# Tuning an antibody Fv against a Mycobacteroides DUF4333 protein

Our target is a DUF4333 domain-containing protein from Mycobacteroides.

Target sequence: MAEIPKSQLESDLKQAIKAKTGTSMRTVECKGPLKGQIGFKQYCVATAETDGSSAGVEVTATSVKGDGIDYDIEFVPAS

Starting Fv, numbered sequentially along each chain: VH: QVQLVQSGAEVKKPGSSVKVSCKASGGSFSTRYISWVRQAPGQGLEWMGGIHARLGFTNYAQKFQGRVTITADESTSTAYMELSSLRSEDTAVYYCARLYLSISSRRESGVWGQGTMVTVSS VL: QSVLTQPPSVSGAPGQRVTISCTGGNSNILSKFFLHWYQQLPGAAPKLLIYGNSNRASGVPDRFSGSQSGTSASLAITGLQADDEADYYCQSFDILSFLDFFGGGTQLTVL

Computed backbone of the complex, before any changes:
Amino acid sequence: MAEIPKSQLESDLKQAIKAKTGTSMRTVECKGPLKGQIGFKQYCVATAETDGSSAGVEVTATSVKGDGIDYDIEFVPAS
Amino acid sequence: QVQLVQSGAEVKKPGSSVKVSCKASGGSFSTRYISWVRQAPGQGLEWMGGIHARLGFTNYAQKFQGRVTITADESTSTAYMELSSLRSEDTAVYYCARLYLSISSRRESGVWGQGTMVTVSS
Amino acid sequence: QSVLTQPPSVSGAPGQRVTISCTGGNSNILSKFFLHWYQQLPGAAPKLLIYGNSNRASGVPDRFSGSQSGTSASLAITGLQADDEADYYCQSFDILSFLDFFGGGTQLTVL
């Protein structure tokens, strides 16, 4: 079963948030990998570089093509 | 595609409470955070609060803290907003909405219910 | 307090260009990038026009555009039509406090 490993997901999310919002994240810490199952959800915490504030991030797998997994990113309450 | 369908119009007396329902259907895989926004006649949009049903998280605008209760039933995909101690100035159209929270363009957000007119007669 | 300020009204003739401003206070950086625009036709629920500052929602014609600079955002409407007569709202979401903020709304009149 295809998956995006935890550390790769964290790096990918830092890049995606920067690309979409212009905001540099100091860290993104996910609870685990993103499994290649459509609808699979992973939860992460992103910490902003400028002031150390944190936001929750929900990642949802939306498609699986060979070894690639597409996903959506949504901000959620930090828990 | 996601649709939000709200309960029908209500006429209430001052001091009573009202509970408006908002049922999500079609494409329920989108965001689960449901916001409640009201609009008094001739006035602008006013956010009241919201709920994330799966995480059980609620948040309320300070103005409504103590008078509003927002709940959800995930099994029926329905959110509820209850406003107590009604006054004439609570006369408004009440909307539920999935306001845009995603930084991805794949999810459909910005969907609003049709609105529920609540009239508080003095 | 972070408040989104819009002009109460703007007007334009058919075919002209109008802009509607939305100015915020000092809010979270991410909130500034999550500014959305809604159109509300008389008697209808609001409808999403622009999300994430400049992205058009599905089915919105390209004569509607959004932009942002600093603490200010702008909705531009070119080729103004009678059917554009409506109320327009900006909205931002603060991902840290999980609070929503709407501007006061702008009534667009097509003369």

All structures and binding effects here are computed estimates, untested by experiment.

## 1. VL position 95

We begin with proline in place of VL Ile95, in CDR-L3. The starting Fv cannot be placed reliably on the target, so we have no contacts for the isoleucine.

The mutant is predicted to outperform the starting design and becomes the incumbent, our best so far. A defined complex emerges, with VL Pro95 against the target's Phe75. Proline restricts the backbone, so it may steady the loop while offering that aromatic ring a compact, nonpolar partner.

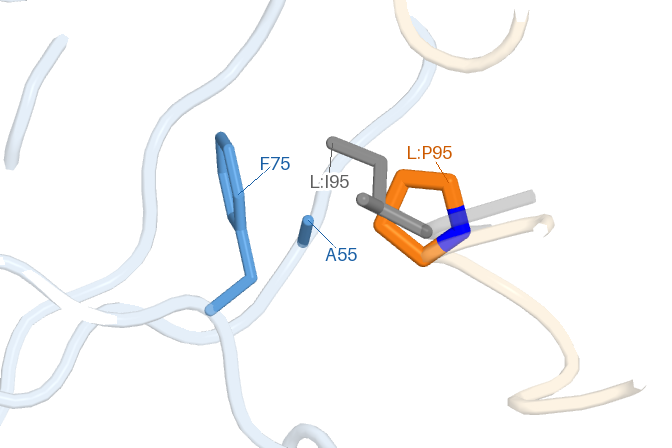
Proline (orange) in place of VL Ile95 (gray), with target Ala55 and Phe75 (blue). The close-ups each come from a single predicted structure, whose polar contacts are dashed; the description keeps to bonds found in a majority of the models.

## 2. VH position 103

Next comes glycine in place of VH Ile103, in CDR-H3. The isoleucine lies against the target's Lys20, Ile73 and Phe75, and makes a main-chain hydrogen bond with Ile73.

Binding-wise, this mutant is predicted to be severely impaired, and the incumbent stays. The complex loses its defined arrangement. Glycine removes a side chain that bridges a target helix and strand, and it loosens the backbone, so we have probably lost an anchor.

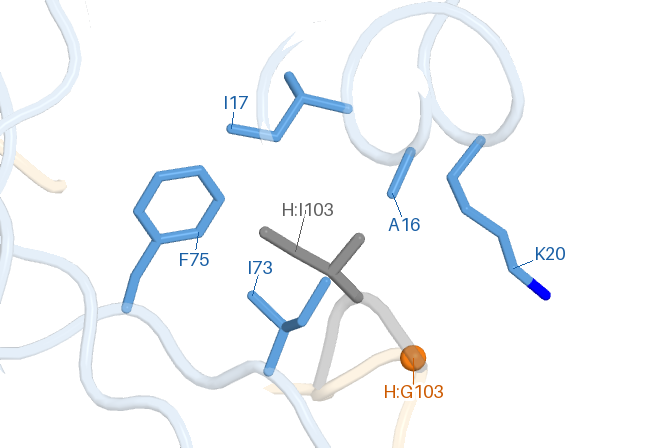
Glycine in place of VH Ile103, laid onto the incumbent's pose, with target Lys20, Ile73 and Phe75.

## 3. VL position 95

Now take lysine in place of VL Pro95, our contact with target Phe75.

Following this mutation, predicted binding is sharply reduced, so we keep proline. No dependable docking geometry remains. Isoleucine does not give one either, which suggests that proline's shape or rigidity matters beyond simply being nonpolar.

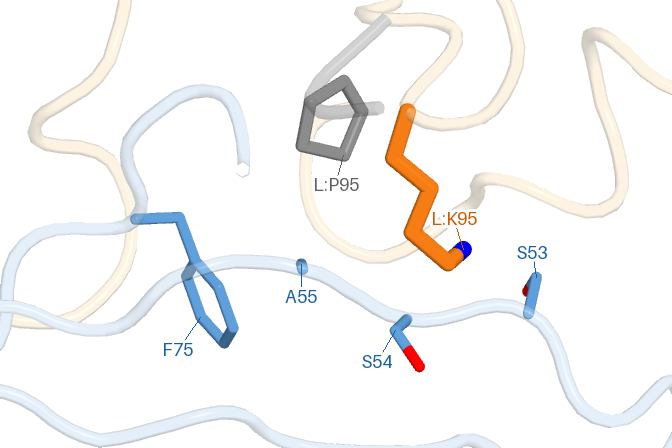
Lysine in place of VL Pro95, with target Ser53, Ser54, Ala55 and Phe75.

## 4. VH position 104

Here we have proline in place of VH Ser104, which hydrogen-bonds to the backbone of target Ile73.

The flag on this one is a predicted affinity loss, and the incumbent holds. The Fv's placement becomes uncertain. Proline may force an unsuitable bend where CDR-H3 runs alongside the target strand.

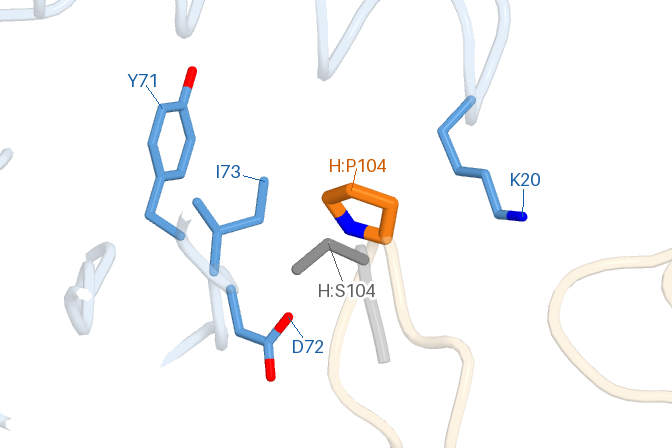
Proline in place of VH Ser104, with target Asp72 and Ile73.

## 5. VH position 104

At the same site, consider glycine in place of VH Ser104, again replacing a hydrogen-bond partner of target Ile73.

So here's the deal: it is predicted to bind about the same, and we stay with serine. Glycine only grazes target Lys20. VH Ser102 also loses its bond to the Ile73 backbone, and VH Arg32 approaches the like-charged target Lys41. The serine's bond seems dispensable, so proline's problem is more likely backbone geometry.

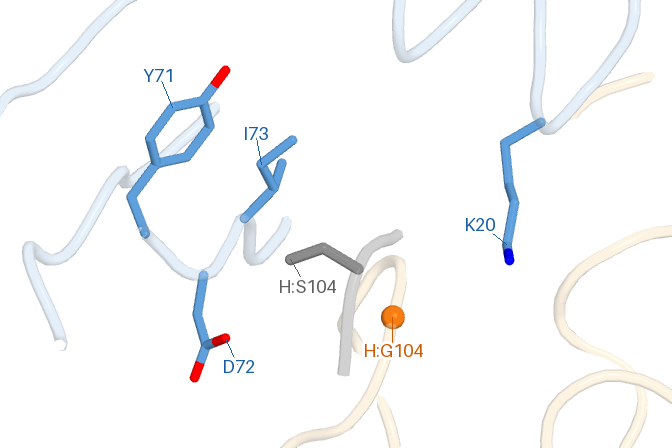
Glycine in place of VH Ser104, with target Lys20, Asp72 and Ile73.

## 6. VH position 103

Now we look at leucine in place of VH Ile103, which spans target Lys20, Ile73 and Phe75.

This mutant's predicted binding parallels the incumbent's, so isoleucine remains. Leucine trades Lys20 for Ile17 on the target helix, keeping the other contacts and the main-chain bond. VH Ser104 and VH Arg106 also engage target Asp72. Apparently either isomer supplies enough hydrophobic bulk.

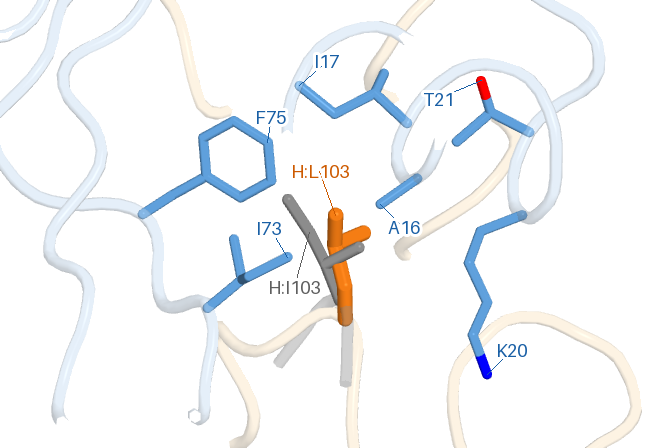
Leucine in place of VH Ile103, with target Ile17, Lys20, Ile73 and Phe75.

## 7. VL position 33

Over in CDR-L1, we put isoleucine in place of VL Phe33, which rests on target Thr21.

Modelled binding is essentially unchanged, and the incumbent stands. Isoleucine touches both Thr21 and Phe75, while VL Pro95 reaches target Ala55. A sizeable nonpolar group seems sufficient here, aromatic or not.

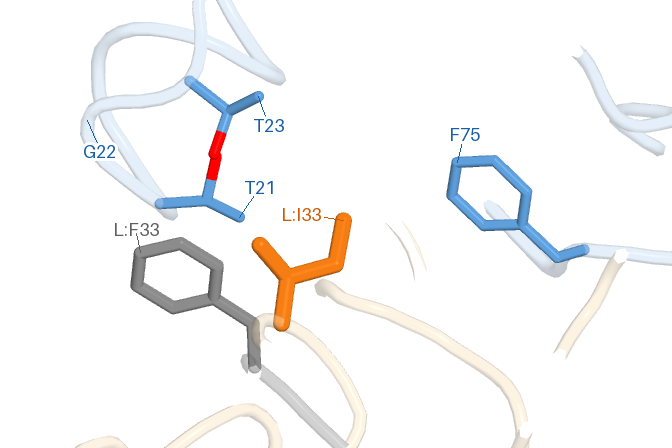
Isoleucine in place of VL Phe33, with target Thr21 and Phe75.

## 8. VH position 100

What about arginine in place of VH Tyr100? This CDR-H3 tyrosine has no consistent contact with the target.

With arginine, predicted binding is reduced, so tyrosine stays. The model no longer settles on a complex. Direct contacts don't explain this, but the tyrosine may support the loop's shape.

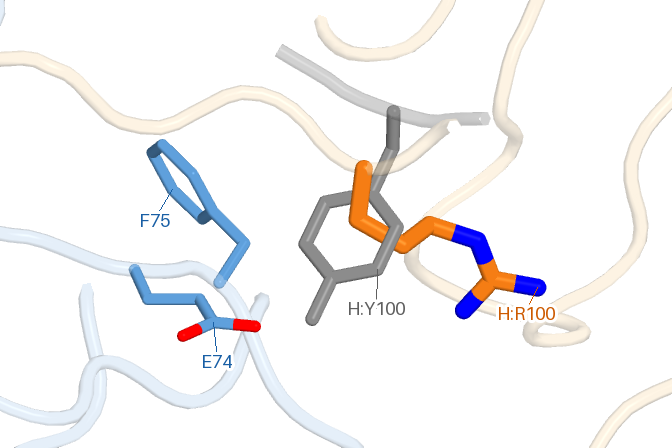
Arginine in place of VH Tyr100, with target Glu74 and Phe75.

## 9. VL position 96

Back in CDR-L3, we have glutamine in place of VL Leu96, which covers the target's Ser53, Ser54 and Ala55.

The flag here is a large predicted affinity gain, and this mutant becomes the incumbent. Glutamine keeps both serine contacts and hydrogen-bonds to the Ser54 backbone. CDR-L1 joins in: VL Asn28 meets target Ser53, and VL Ile29 contacts target Asp51, with a hydrogen bond from its backbone. An amide probably suits this polar stretch better than leucine does, and may help seat the neighboring loop.

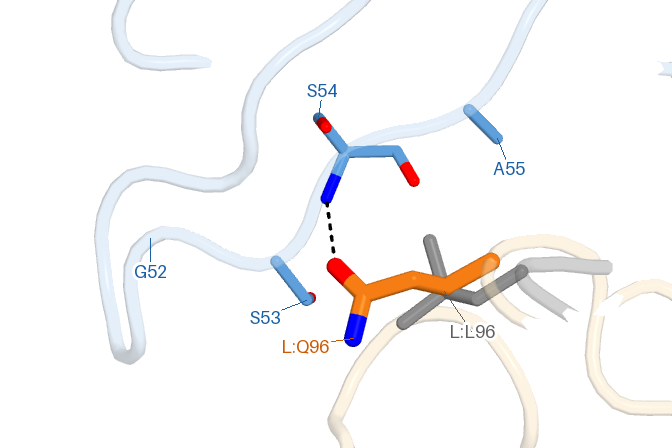
Glutamine in place of VL Leu96, with target Ser53, Ser54 and Ala55.

## 10. VH positions 31 and 52, VL positions 33 and 95

This mutant has lysine in place of VH Thr31, isoleucine in place of VH His52, histidine in place of VL Phe33, and tyrosine in place of VL Pro95. On the target, the threonine touches Lys41, the histidine brushes Val76, the phenylalanine meets Lys20 and Thr21, and the proline meets Phe75.

Here's the upshot: it is predicted to bind far worse, and we keep none of it. VH Lys31 and VL His33 make no lasting contact, although VH Ile52 reaches target Pro77 and VL Tyr95 touches Ala55 and Phe75. VH Leu101 loses its main-chain bond to Phe75, VH Leu55 leaves target Tyr43, and VL Leu30 leaves target Ala48. Charge repulsion near Lys41 or the missing proline could contribute, but we cannot separate the causes.

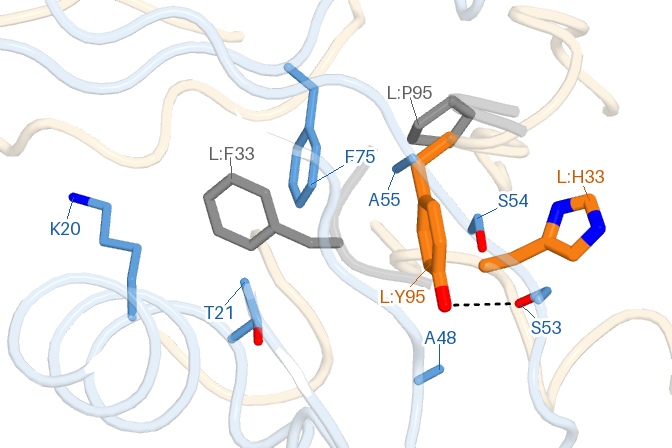
Tyrosine in place of VL Pro95 and histidine in place of VL Phe33, with target Lys20, Thr21, Ala55 and Phe75.

## 11. VH positions 101 and 105, VL positions 29 and 33

Now we combine isoleucine in place of VH Leu101, lysine in place of VH Ser105, threonine in place of VL Ile29, and serine in place of VL Phe33. The leucine touches target Glu74 and pairs with the Phe75 backbone, while VH Ser105 skims Asp72. VL Ile29 contacts target Thr23 and Asp51, and VL Phe33 contacts Lys20 and Thr21.

The combination is predicted to underperform the incumbent badly and is dropped. VL Thr29 gains hydrogen bonds to target Thr50 and Asp51, and VL Ser33 gains one to Thr23. But VH Ile101 disengages, VH Lys105 merely grazes target Lys20, and VH contacts with target Lys41 and Tyr43 disappear. The new bonds may not repay the lost pairing and packing, though no mutation can be singled out.

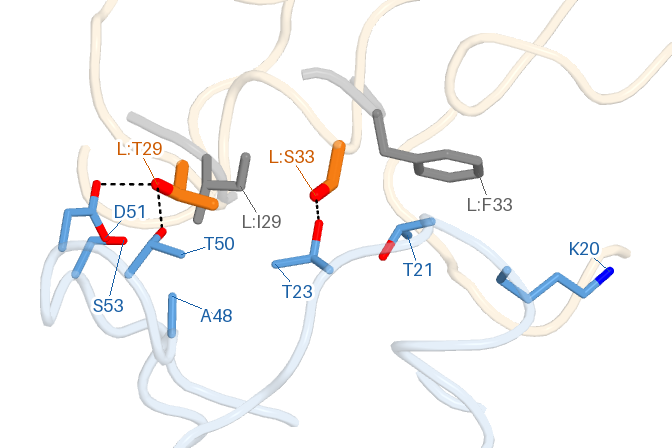
Threonine in place of VL Ile29 and serine in place of VL Phe33, with target Thr21, Thr23, Thr50 and Asp51.

## 12. VH positions 101 and 103, VL positions 27 and 98

Here we use isoleucine in place of VH Leu101, lysine in place of VH Ile103, glutamate in place of VL Ser27, and leucine in place of VL Phe98. Both original VH residues pair with the target strand, and VH Ile103 nestles among target Ile17, Thr21, Ile73 and Phe75. VL Ser27 has no regular partner, and VL Phe98 covers target Val76 and Pro77.

In binding terms, the mutant is predicted to be heavily impaired, so the incumbent continues. No trustworthy complex forms. A charge in the hydrophobic site around VH position 103 is a reasonable suspect, but it is not tested alone.

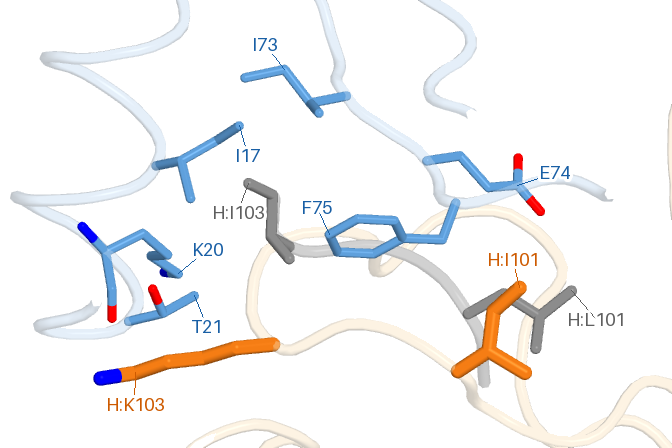
Lysine in place of VH Ile103 and isoleucine in place of VH Leu101, laid onto the incumbent's pose, with target Ile17, Ile73, Glu74 and Phe75.

## 13. VH positions 54, 55, 101 and 104

This mutant carries lysine in place of VH Arg54, tyrosine in place of VH Leu55, threonine in place of VH Leu101, and threonine in place of VH Ser104. In CDR-H2, the arginine skims target Lys41 and Tyr43, and the leucine touches Tyr43 and Val76. In CDR-H3, the leucine engages target Glu74 and Phe75, and the serine hydrogen-bonds to Asp72 and Ile73.

Following these mutations, predicted binding is enhanced, and all four enter the incumbent. VH Lys54 forms a salt bridge with target Glu58. VH Tyr55 hydrogen-bonds to that glutamate while contacting Tyr43, Val76 and Pro77. VH Thr101 keeps the main-chain pairing and adds a hydrogen bond to Glu74. VH Thr104 retains the bond to Asp72, which now also forms a salt bridge with VH Arg107. Better partners for these target acids plausibly explain the gain, with credit going to the group.

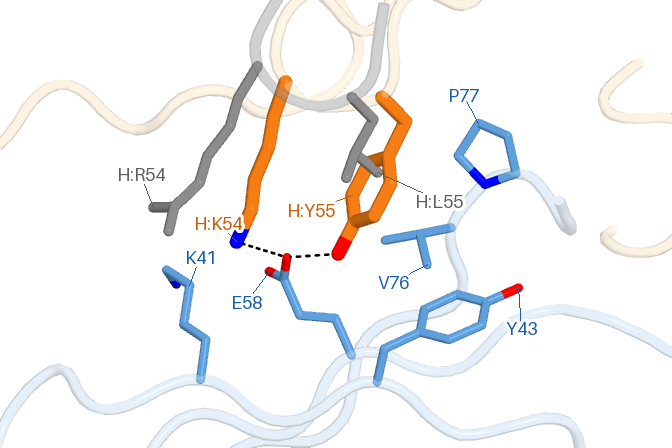
Tyrosine in place of VH Leu55 and lysine in place of VH Arg54, with target Tyr43, Glu58, Val76 and Pro77.

## 14. VL position 98

Next is methionine in place of VL Phe98, whose ring now spans target Phe75, Val76 and Pro77.

We flag a large predicted affinity loss and retain phenylalanine. Methionine keeps Val76 and Pro77 but misses Phe75, and VH Arg107 loses its salt bridge to target Asp72. A flexible chain probably cannot replace the broad, rigid ring.

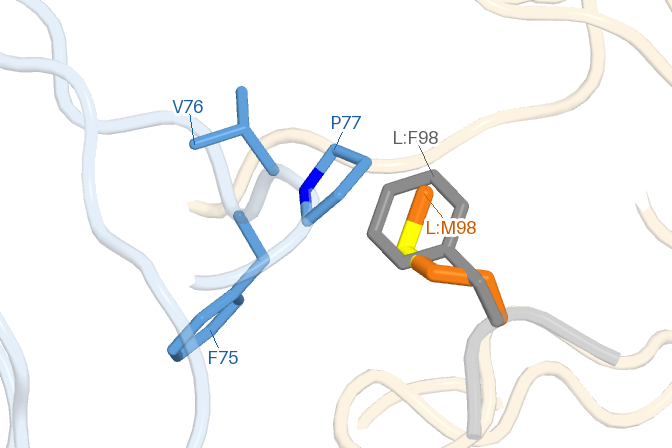
Methionine in place of VL Phe98, with target Phe75, Val76 and Pro77.

## 15. VL position 32

Consider aspartate in place of VL Lys32, a CDR-L1 residue with no persistent target contact.

So here's the deal: it is predicted to bind much worse, and lysine stays. Aspartate only brushes target Thr21 and Thr23. Farther away, VH Thr104 loses its packing against target Asp72, VH Arg107 loses its salt bridge, and VL Ile29 leaves target Thr50. VH Arg32 also nears target Lys41. The local contacts explain little, though reversing the charge may shift the whole fit.

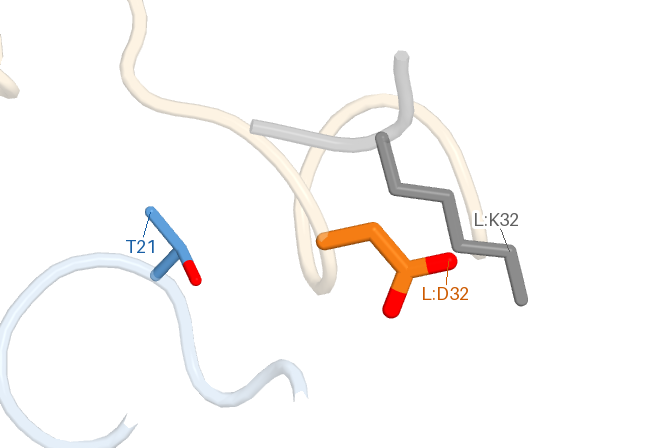
Aspartate in place of VL Lys32, with target Thr21.

## What this target wants

The best design is mutant 13, predicted to bind far better than the start, with a confidently modelled interface. It carries VL Pro95 and Gln96, plus VH Lys54, Tyr55, Thr101 and Thr104.

Final Fv: VH: QVQLVQSGAEVKKPGSSVKVSCKASGGSFSTRYISWVRQAPGQGLEWMGGIHAKYGFTNYAQKFQGRVTITADESTSTAYMELSSLRSEDTAVYYCARLYTSITSRRESGVWGQGTMVTVSS VL: QSVLTQPPSVSGAPGQRVTISCTGGNSNILSKFFLHWYQQLPGAAPKLLIYGNSNRASGVPDRFSGSQSGTSASLAITGLQADDEADYYCQSFDPQSFLDFFGGGTQLTVL

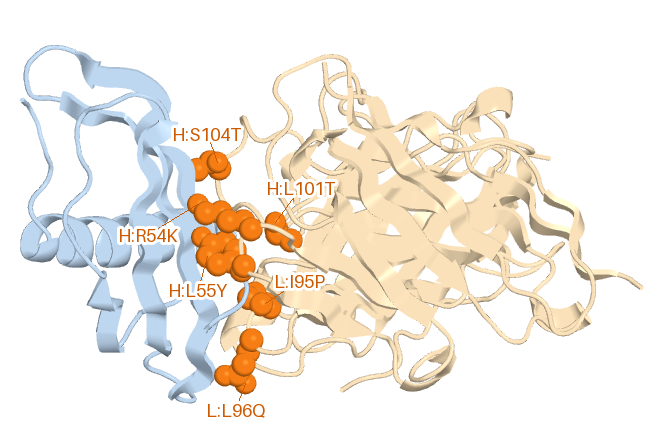
The final complex, with the target in pale blue, the Fv in pale orange, and side chains that differ from the start as orange spheres.

The predictions favor a CDR-H3 that pairs its backbone with target Ile73 and Phe75, with isoleucine or leucine at VH position 103 wedged between strand and helix. Around target Phe75, they favor proline at VL position 95 and phenylalanine at VL position 98. A sizeable nonpolar residue at VL position 33 suits target Thr21.

Beyond that core, they favor polar partners, most clearly VL Gln96 for the target's Ser54 backbone. In the best model, target Glu58 pairs with VH Lys54 and Tyr55, target Glu74 with VH Arg32 and Thr101, and target Asp72 with VH Thr104 and Arg107, though their individual contributions are unresolved.

The predictions argue against stripping the side chain from VH Ile103, putting proline at VH position 104, or using lysine at VL position 95 or methionine at VL position 98. They also favor keeping VH Tyr100 and VL Lys32, which appear to matter without steadily touching the target.